Biochemist: The target is a beta-lactamase hydrolase-like protein from Beauveria.

Target sequence: MVVIAYNSRHASTNSTGTAKETEPITHHVFEKVTGTWQYIVADPATASAAIIDPVLDFDPYLREIKTESADELLSIVRENGYKVDRILETHIHADHITAAAYLQHALRNDQDFAPSIGIGKRIETVQKLFSKRYCIPNDEIQNVHQCLFEDDEIFNLGDLQVQAIHLPGHTPDHMGYKIGGERV

Starting minibinder: NSDEKYELLIESVKSYLKIFVKKSGKSVAKLSDDEIADIAKQILKNIKDPEYRKQAIYILMSLPLAQ

A model of the two together, with the target as the first chain:
Amino acid sequence: MVVIAYNSRHASTNSTGTAKETEPITHHVFEKVTGTWQYIVADPATASAAIIDPVLDFDPYLREIKTESADELLSIVRENGYKVDRILETHIHADHITAAAYLQHALRNDQDFAPSIGIGKRIETVQKLFSKRYCIPNDEIQNVHQCLFEDDEIFNLGDLQVQAIHLPGHTPDHMGYKIGGERV
Amino acid sequence: NSDEKYELLIESVKSYLKIFVKKSGKSVAKLSDDEIADIAKQILKNIKDPEYRKQAIYILMSLPLAQ
């Protein structure tokens, strides 16, 4: 689940004093095969953006993997002139394949730098299990994610502040991303 | 080009799923750790570029077998 809010009291307020001029821009893209909501969130002041929960079009029964929904995200980025700094995962589900690696690769080519892939620090337990099960060195697996967030950790997206929040829900490891603060 | 290498990565994942369905009768829980390690090795066998190896590992972690 993604939580998006912005507290304009911490952003640069223009000379008119209205806080609404610094709100993040959000795009929502539904991926039909897996039933997953994907998001692009951008800072209008800097054009810095994050992609949240991107997925491949994956059907294990038909053995089909496509990039159509992820390519729609790339089209939105391109149309709006965004620079994607981060790809964020709320959690890892066994029932679909993240497009994070696909998008990191494609965006490196498009914008001459790669966005970082971030997830909650609880992924470390999964990484150790995967390393043991597949006989892959744990450091190779750890290199897949460039950022591991603690609960309540704050980081920047352009001029916006984002907070990684543990959200109670269907899974105990689910993380949310709060952008900004209180409503204006 | 980079799109062709990523398509090869996706084809490797598809080949893994085909092998899984054929050998296991559809249940991940029935595969031994050695069988899972061998399937991961088959997916990774032709990926030498460290960046693409990281991408393949990330896709493998997202598959049902990560549980």

Structural biologist: Every structure here is modeled and every binding outcome is predicted from it, with nothing measured.

Biochemist: What does Lys14Leu do in the binder's first helix?

Structural biologist: Lys14 lies against the target's Glu64 and Ile65. The edit is predicted to strengthen binding, so this mutant becomes the reference. Leucine keeps the Ile65 contact, probably a better match for that nonpolar side chain. The binder also shifts, bringing its Asp33 against the target's Arg133 and Tyr134.

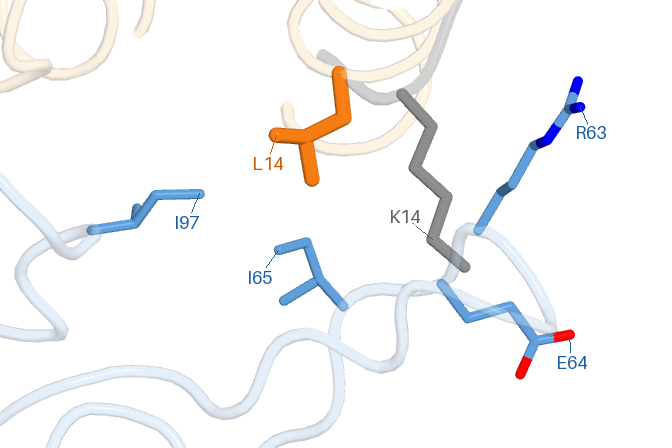
Lys14Leu beside target Arg63, Glu64, Ile65 and Ile97, with the old side chain gray, the new one orange and target residues blue. The close-ups each come from a single predicted structure, whose polar contacts are dashed; the discussion ignores those that don't recur across predictions.

Biochemist: And Ile10His with Asp33Met?

Structural biologist: Ile10 has no consistent partner in the reference, while Asp33, in helix 2, touches target Arg133 and hydrogen-bonds to Tyr134. Predicted affinity decreases sharply, and the binder has no reliable placement. Losing aspartate's polar interactions could be responsible, but so could the histidine.

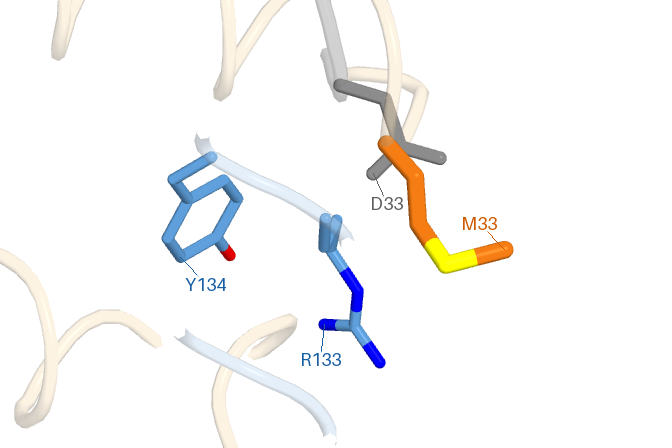
Asp33Met with target Arg133 and Tyr134.

Biochemist: What about Glu51Lys, in helix 3?

Structural biologist: Glu51 makes no lasting target contact in the reference. Even so, the mutant scores far below it, and its position on the target is uncertain. Glu51 forms a salt bridge with target Arg108 in the starting design, so lysine may be repelled there, though the reference's contacts don't explain the loss.

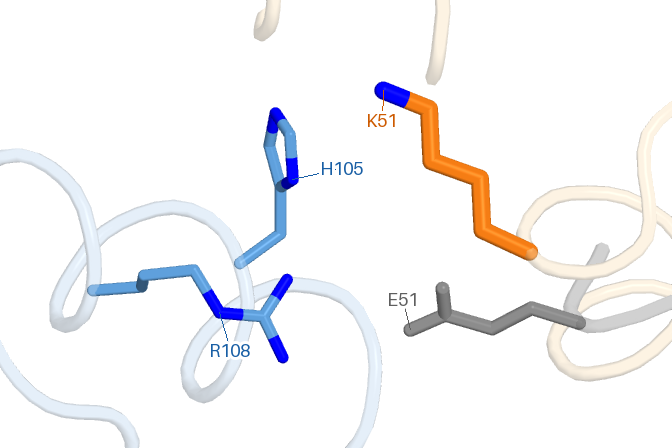
Glu51Lys with target His105 and Arg108.

Biochemist: How does Pro64Val fare?

Structural biologist: Pro64, at the end of helix 3, rests on target Ala94. Predicted affinity increases, and we have a new reference. Valine meets the target's Phe130 and Tyr134, whose rings plausibly suit a branched nonpolar group. The binder repositions too, setting its Ile10 against target Ile97 and its Leu14 against target Phe58.

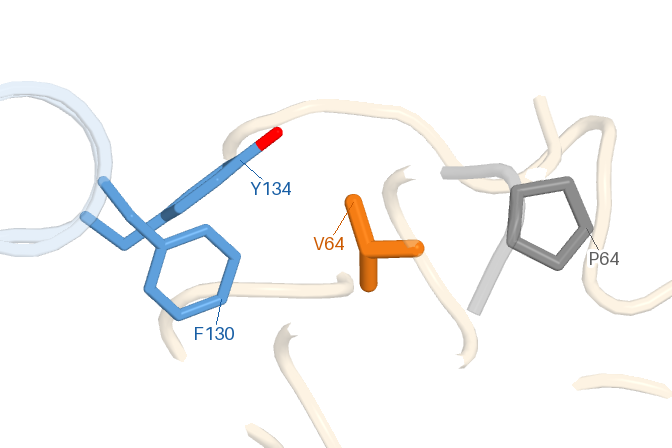
Pro64Val with target Phe130 and Tyr134, the old binder overlaid on the new pose.

Biochemist: Suppose we combine Arg53Gln and Met61Gly?

Structural biologist: Both are in helix 3. Arg53 forms a salt bridge with target Glu140, and Met61 nestles among the target's Ile92, Val126, Gln127, Phe130 and Ile141. The pair is predicted to weaken binding greatly, leaving no dependable docked arrangement. Glutamine removes the charge, while glycine would empty a largely hydrophobic pocket and could loosen the helix. Either might be enough.

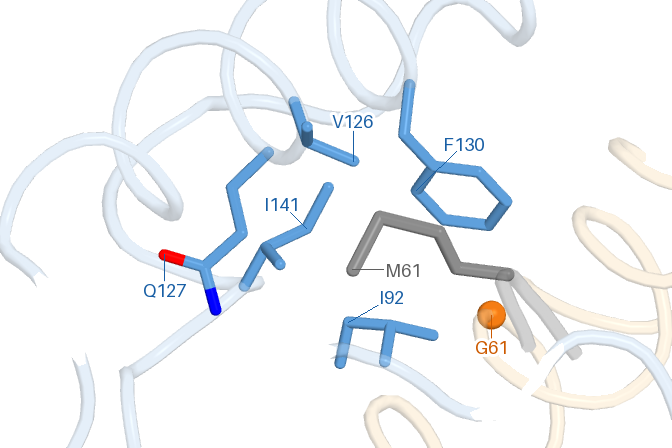
Met61Gly with target Ile92, Val126, Gln127, Phe130 and Ile141.

Biochemist: What happens with Ser2Asp and Leu44Glu?

Structural biologist: Ser2, near the binder's N-terminus, grazes target His105, and Leu44 in helix 2 leans on target Glu140. This mutant scores well below the reference. Asp2 sits against His105, but Glu44 only brushes the target's Ile136, Pro137 and Glu140. Placing one carboxylate beside another is a likely cost, although the edits aren't separated.

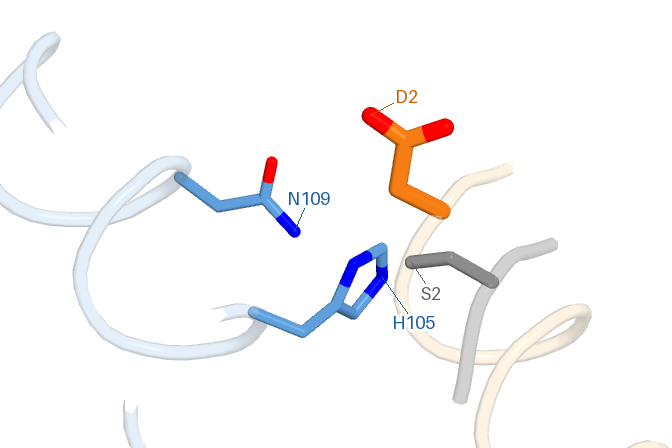
Ser2Asp with target His105 and Asn109.

Biochemist: And Tyr58Glu together with Val64Ala?

Structural biologist: Tyr58, in helix 3, contacts target Ile92, Val144 and His145, hydrogen-bonding to the histidine. Val64 touches target Phe130 and Tyr134. Predicted affinity decreases, so the reference stands. The binder shifts, and Glu58 hydrogen-bonds to the backbone of target Ala101 but comes close to the like-charged Glu89. Ala64 still reaches both rings. Charge repulsion and reduced nonpolar surface may both contribute.

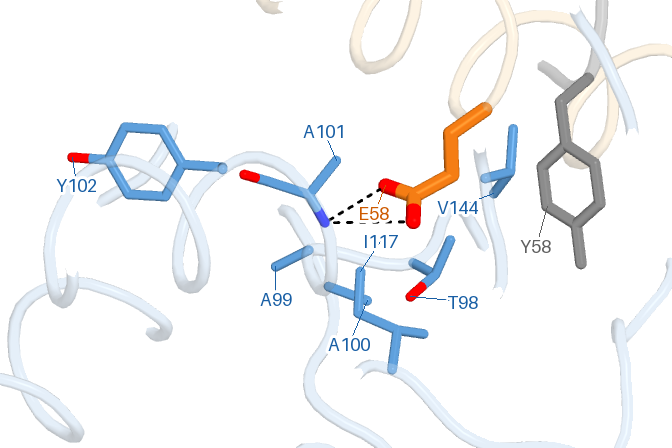
Tyr58Glu with target Thr98, Ala100, Ala101 and Val144 among its neighbors.

Biochemist: What do Glu7Ile and Ala66Gly do?

Structural biologist: Glu7 in helix 1 has no regular partner, and Ala66 in the binder's tail lies on target Ala94 and Asp95. Together the edits are predicted to strengthen binding, and both carry forward. Ile7 reaches target Thr67, while Gly66 only skims its old partners. Added nonpolar contact from helix 1 is a plausible reason, but a more flexible tail could also help.

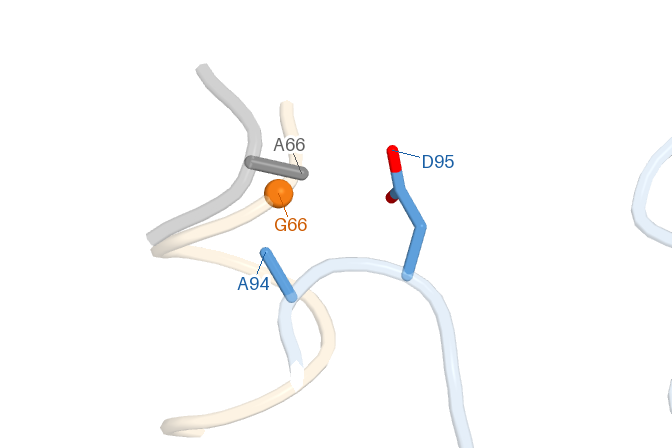
Ala66Gly with target Ala94 and Asp95.

Biochemist: How about Lys18Arg with Phe20Gln?

Structural biologist: Both lie in helix 1, where Lys18 touches target Arg63 and Phe20 has no stable target contact. The mutant scores above the reference and replaces it. Arg18 stays against Arg63 despite their like charges, and Gln20 finds no partner either. The binder's Leu63 gains a contact with target Ile97, but these changes offer no clear explanation.

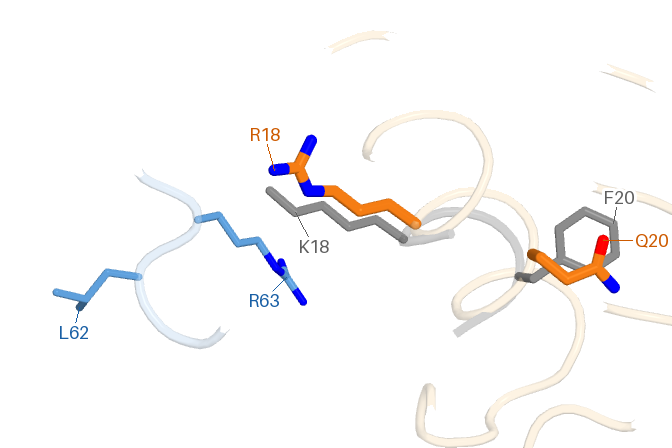
Lys18Arg and Phe20Gln with target Leu62 and Arg63.

Biochemist: What comes of Arg53Leu and Lys54Arg?

Structural biologist: Both original residues touch target Glu140, Arg53 through a salt bridge. Predicted affinity decreases steeply. Leu53 still touches Glu140 but cannot pair with its charge, and Arg54 moves to the target's Asn143 and Val144. Both edits thus take positive charge away from Glu140, which may account for the drop.

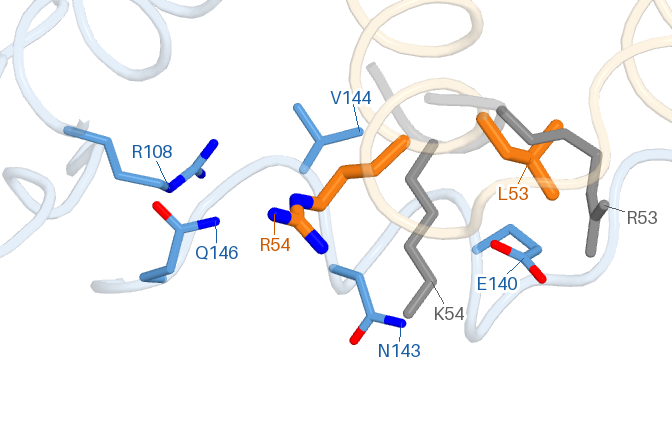
Arg53Leu and Lys54Arg with target Glu140, Asn143 and Val144, the old binder overlaid on the new pose.

Biochemist: And Asp33Ser alone?

Structural biologist: Asp33 now forms a salt bridge with target Arg133 and touches Tyr134. The edit is predicted to weaken binding substantially. Serine keeps only a contact with Arg133, and the binder shifts, pulling its Ile10 off target Ile97. The acidic group probably anchors helix 2, which also fits the earlier mutant carrying methionine here.

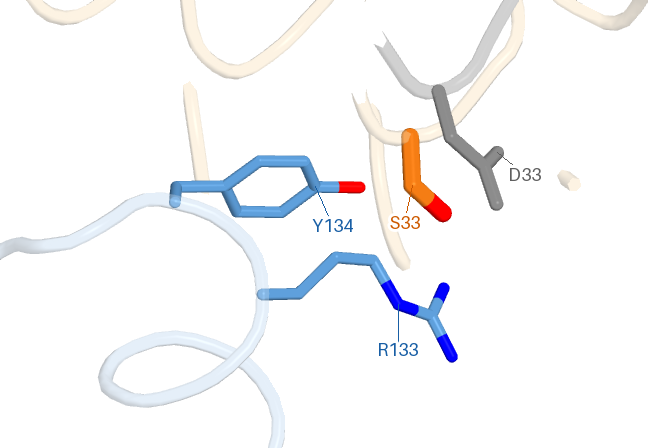
Asp33Ser with target Arg133 and Tyr134.

Biochemist: What about Arg18Lys with Leu63Gln?

Structural biologist: Arg18 lies against target Arg63, and the binder's Leu63, in helix 3, touches target Phe58 and Ile97. The mutant scores about level with the reference, which stays. Lys18 remains near Arg63, and Gln63 lightly contacts target Ala94, His96 and Ile97. The binder's Glu11 and Leu14 pick up target Ile65 and Ile97, respectively, perhaps offsetting the lost packing.

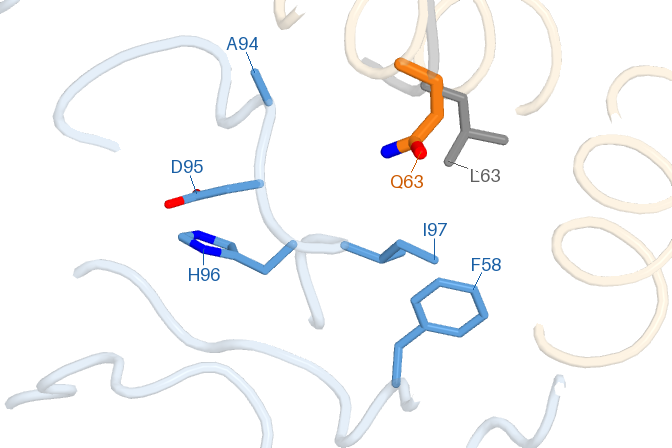
Leu63Gln with target Phe58, Ala94, His96 and Ile97.

Biochemist: And Lys54Arg paired with Gln67Arg?

Structural biologist: Lys54 rests on target Glu140, and the binder's terminal Gln67 hydrogen-bonds to target Asp95. This one scores far below the reference. Arg54 turns toward target Asn143, and Arg67 hydrogen-bonds to target Tyr134, so both leave their acidic partners. Lys54Arg appears in two mutants with large predicted losses, which makes it suspect, but it never appears alone.

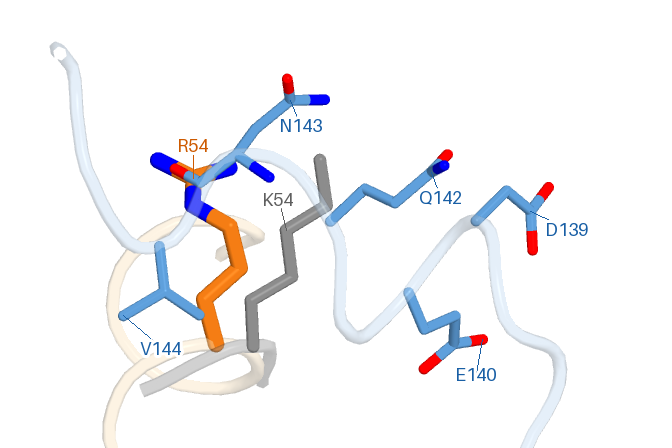
Lys54Arg with target Glu140, Asn143 and Val144.

Biochemist: What does Ser62His do?

Structural biologist: Ser62, in helix 3, touches target Ile92 and hydrogen-bonds to the backbone of Asp95 and His96. There is a large decrease in predicted affinity. Histidine keeps the His96 bond and reaches target Thr98, but the main-chain bond to Asp95 disappears, as does the one from the binder's Tyr6 to the Thr98 backbone. The ring is probably too bulky to sit comfortably against this target loop.

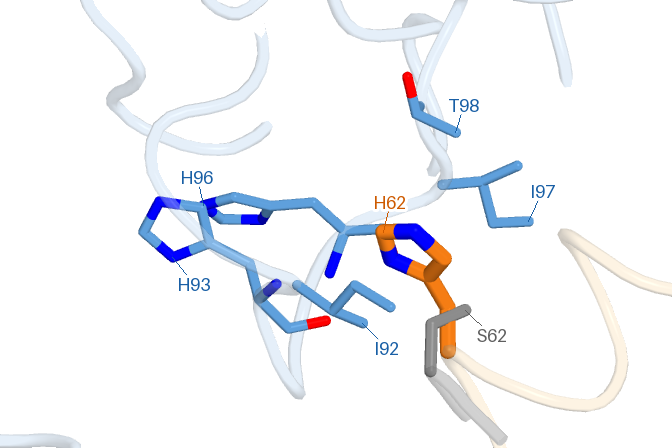
Ser62His with target Ile92, His96 and Thr98.

Biochemist: And Ile10Val with Val21Glu?

Structural biologist: In helix 1, Ile10 contacts target Ile65 and Ile97, while Val21 has no persistent partner. The pair is predicted to strengthen binding, and both edits are kept. Val10 retains both contacts, and Glu21 forms a salt bridge with target Arg63. The binder's Arg18 loses its like-charge encounter with that arginine, and its Ile7 adds target Leu56 and Tyr102. Better charge matching is a likely reason, though the smaller valine may also let the helix settle.

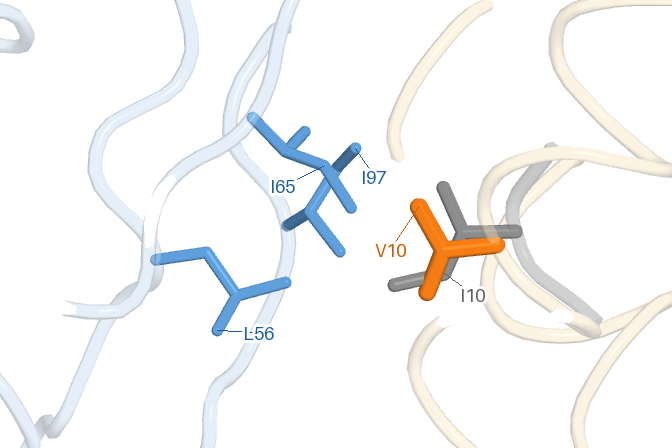
Ile10Val with target Leu56, Ile65 and Ile97.

Biochemist: Which design comes out best overall?

Structural biologist: That last mutant, which scores far above the start and has a confidently predicted interface. It carries Glu7Ile, Ile10Val, Lys14Leu, Lys18Arg, Phe20Gln, Val21Glu, Pro64Val and Ala66Gly.

Final sequence: NSDEKYILLVESVLSYLRIQEKKSGKSVAKLSDDEIADIAKQILKNIKDPEYRKQAIYILMSLVLGQ

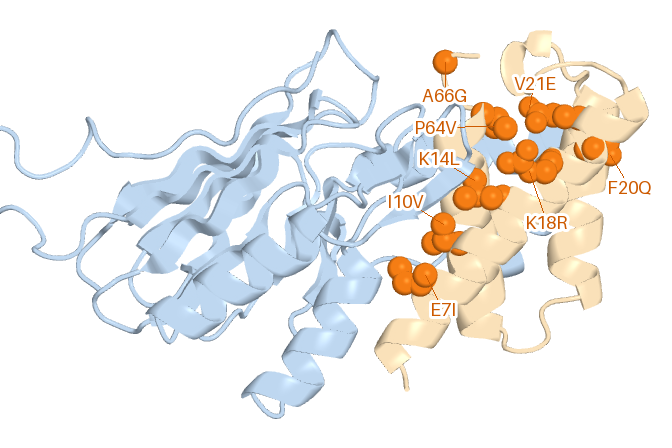
The final complex, with the target pale blue, the binder pale orange and side chains that differ from the start as orange spheres.

Biochemist: So what does this target want from a binder?

Structural biologist: The predictions favor nonpolar side chains at binder positions 7, 10 and 14, covering the target's Leu56, Phe58, Ile65 and Ile97. On helix 3, they favor valine at 64 against target Phe130 and Tyr134, Met61 filling the neighboring pocket, Tyr58 against target Val144 and His145, and a small serine at 62.

Around that packing, they favor complementary charges: the binder's Asp33 with target Arg133, its Glu21 with target Arg63, and its Arg53 and Lys54 near target Glu140. The evidence is most direct at binder positions 14, 33, 51, 62 and 64, where edits occur singly, and the rest relies on paired edits.

The predictions argue against removing the acid at 33, putting lysine at 51 or adding bulk at 62. More tentatively, they disfavor acids at 44 and 58, uncharged residues at 53, arginine at 54 and glycine at 61.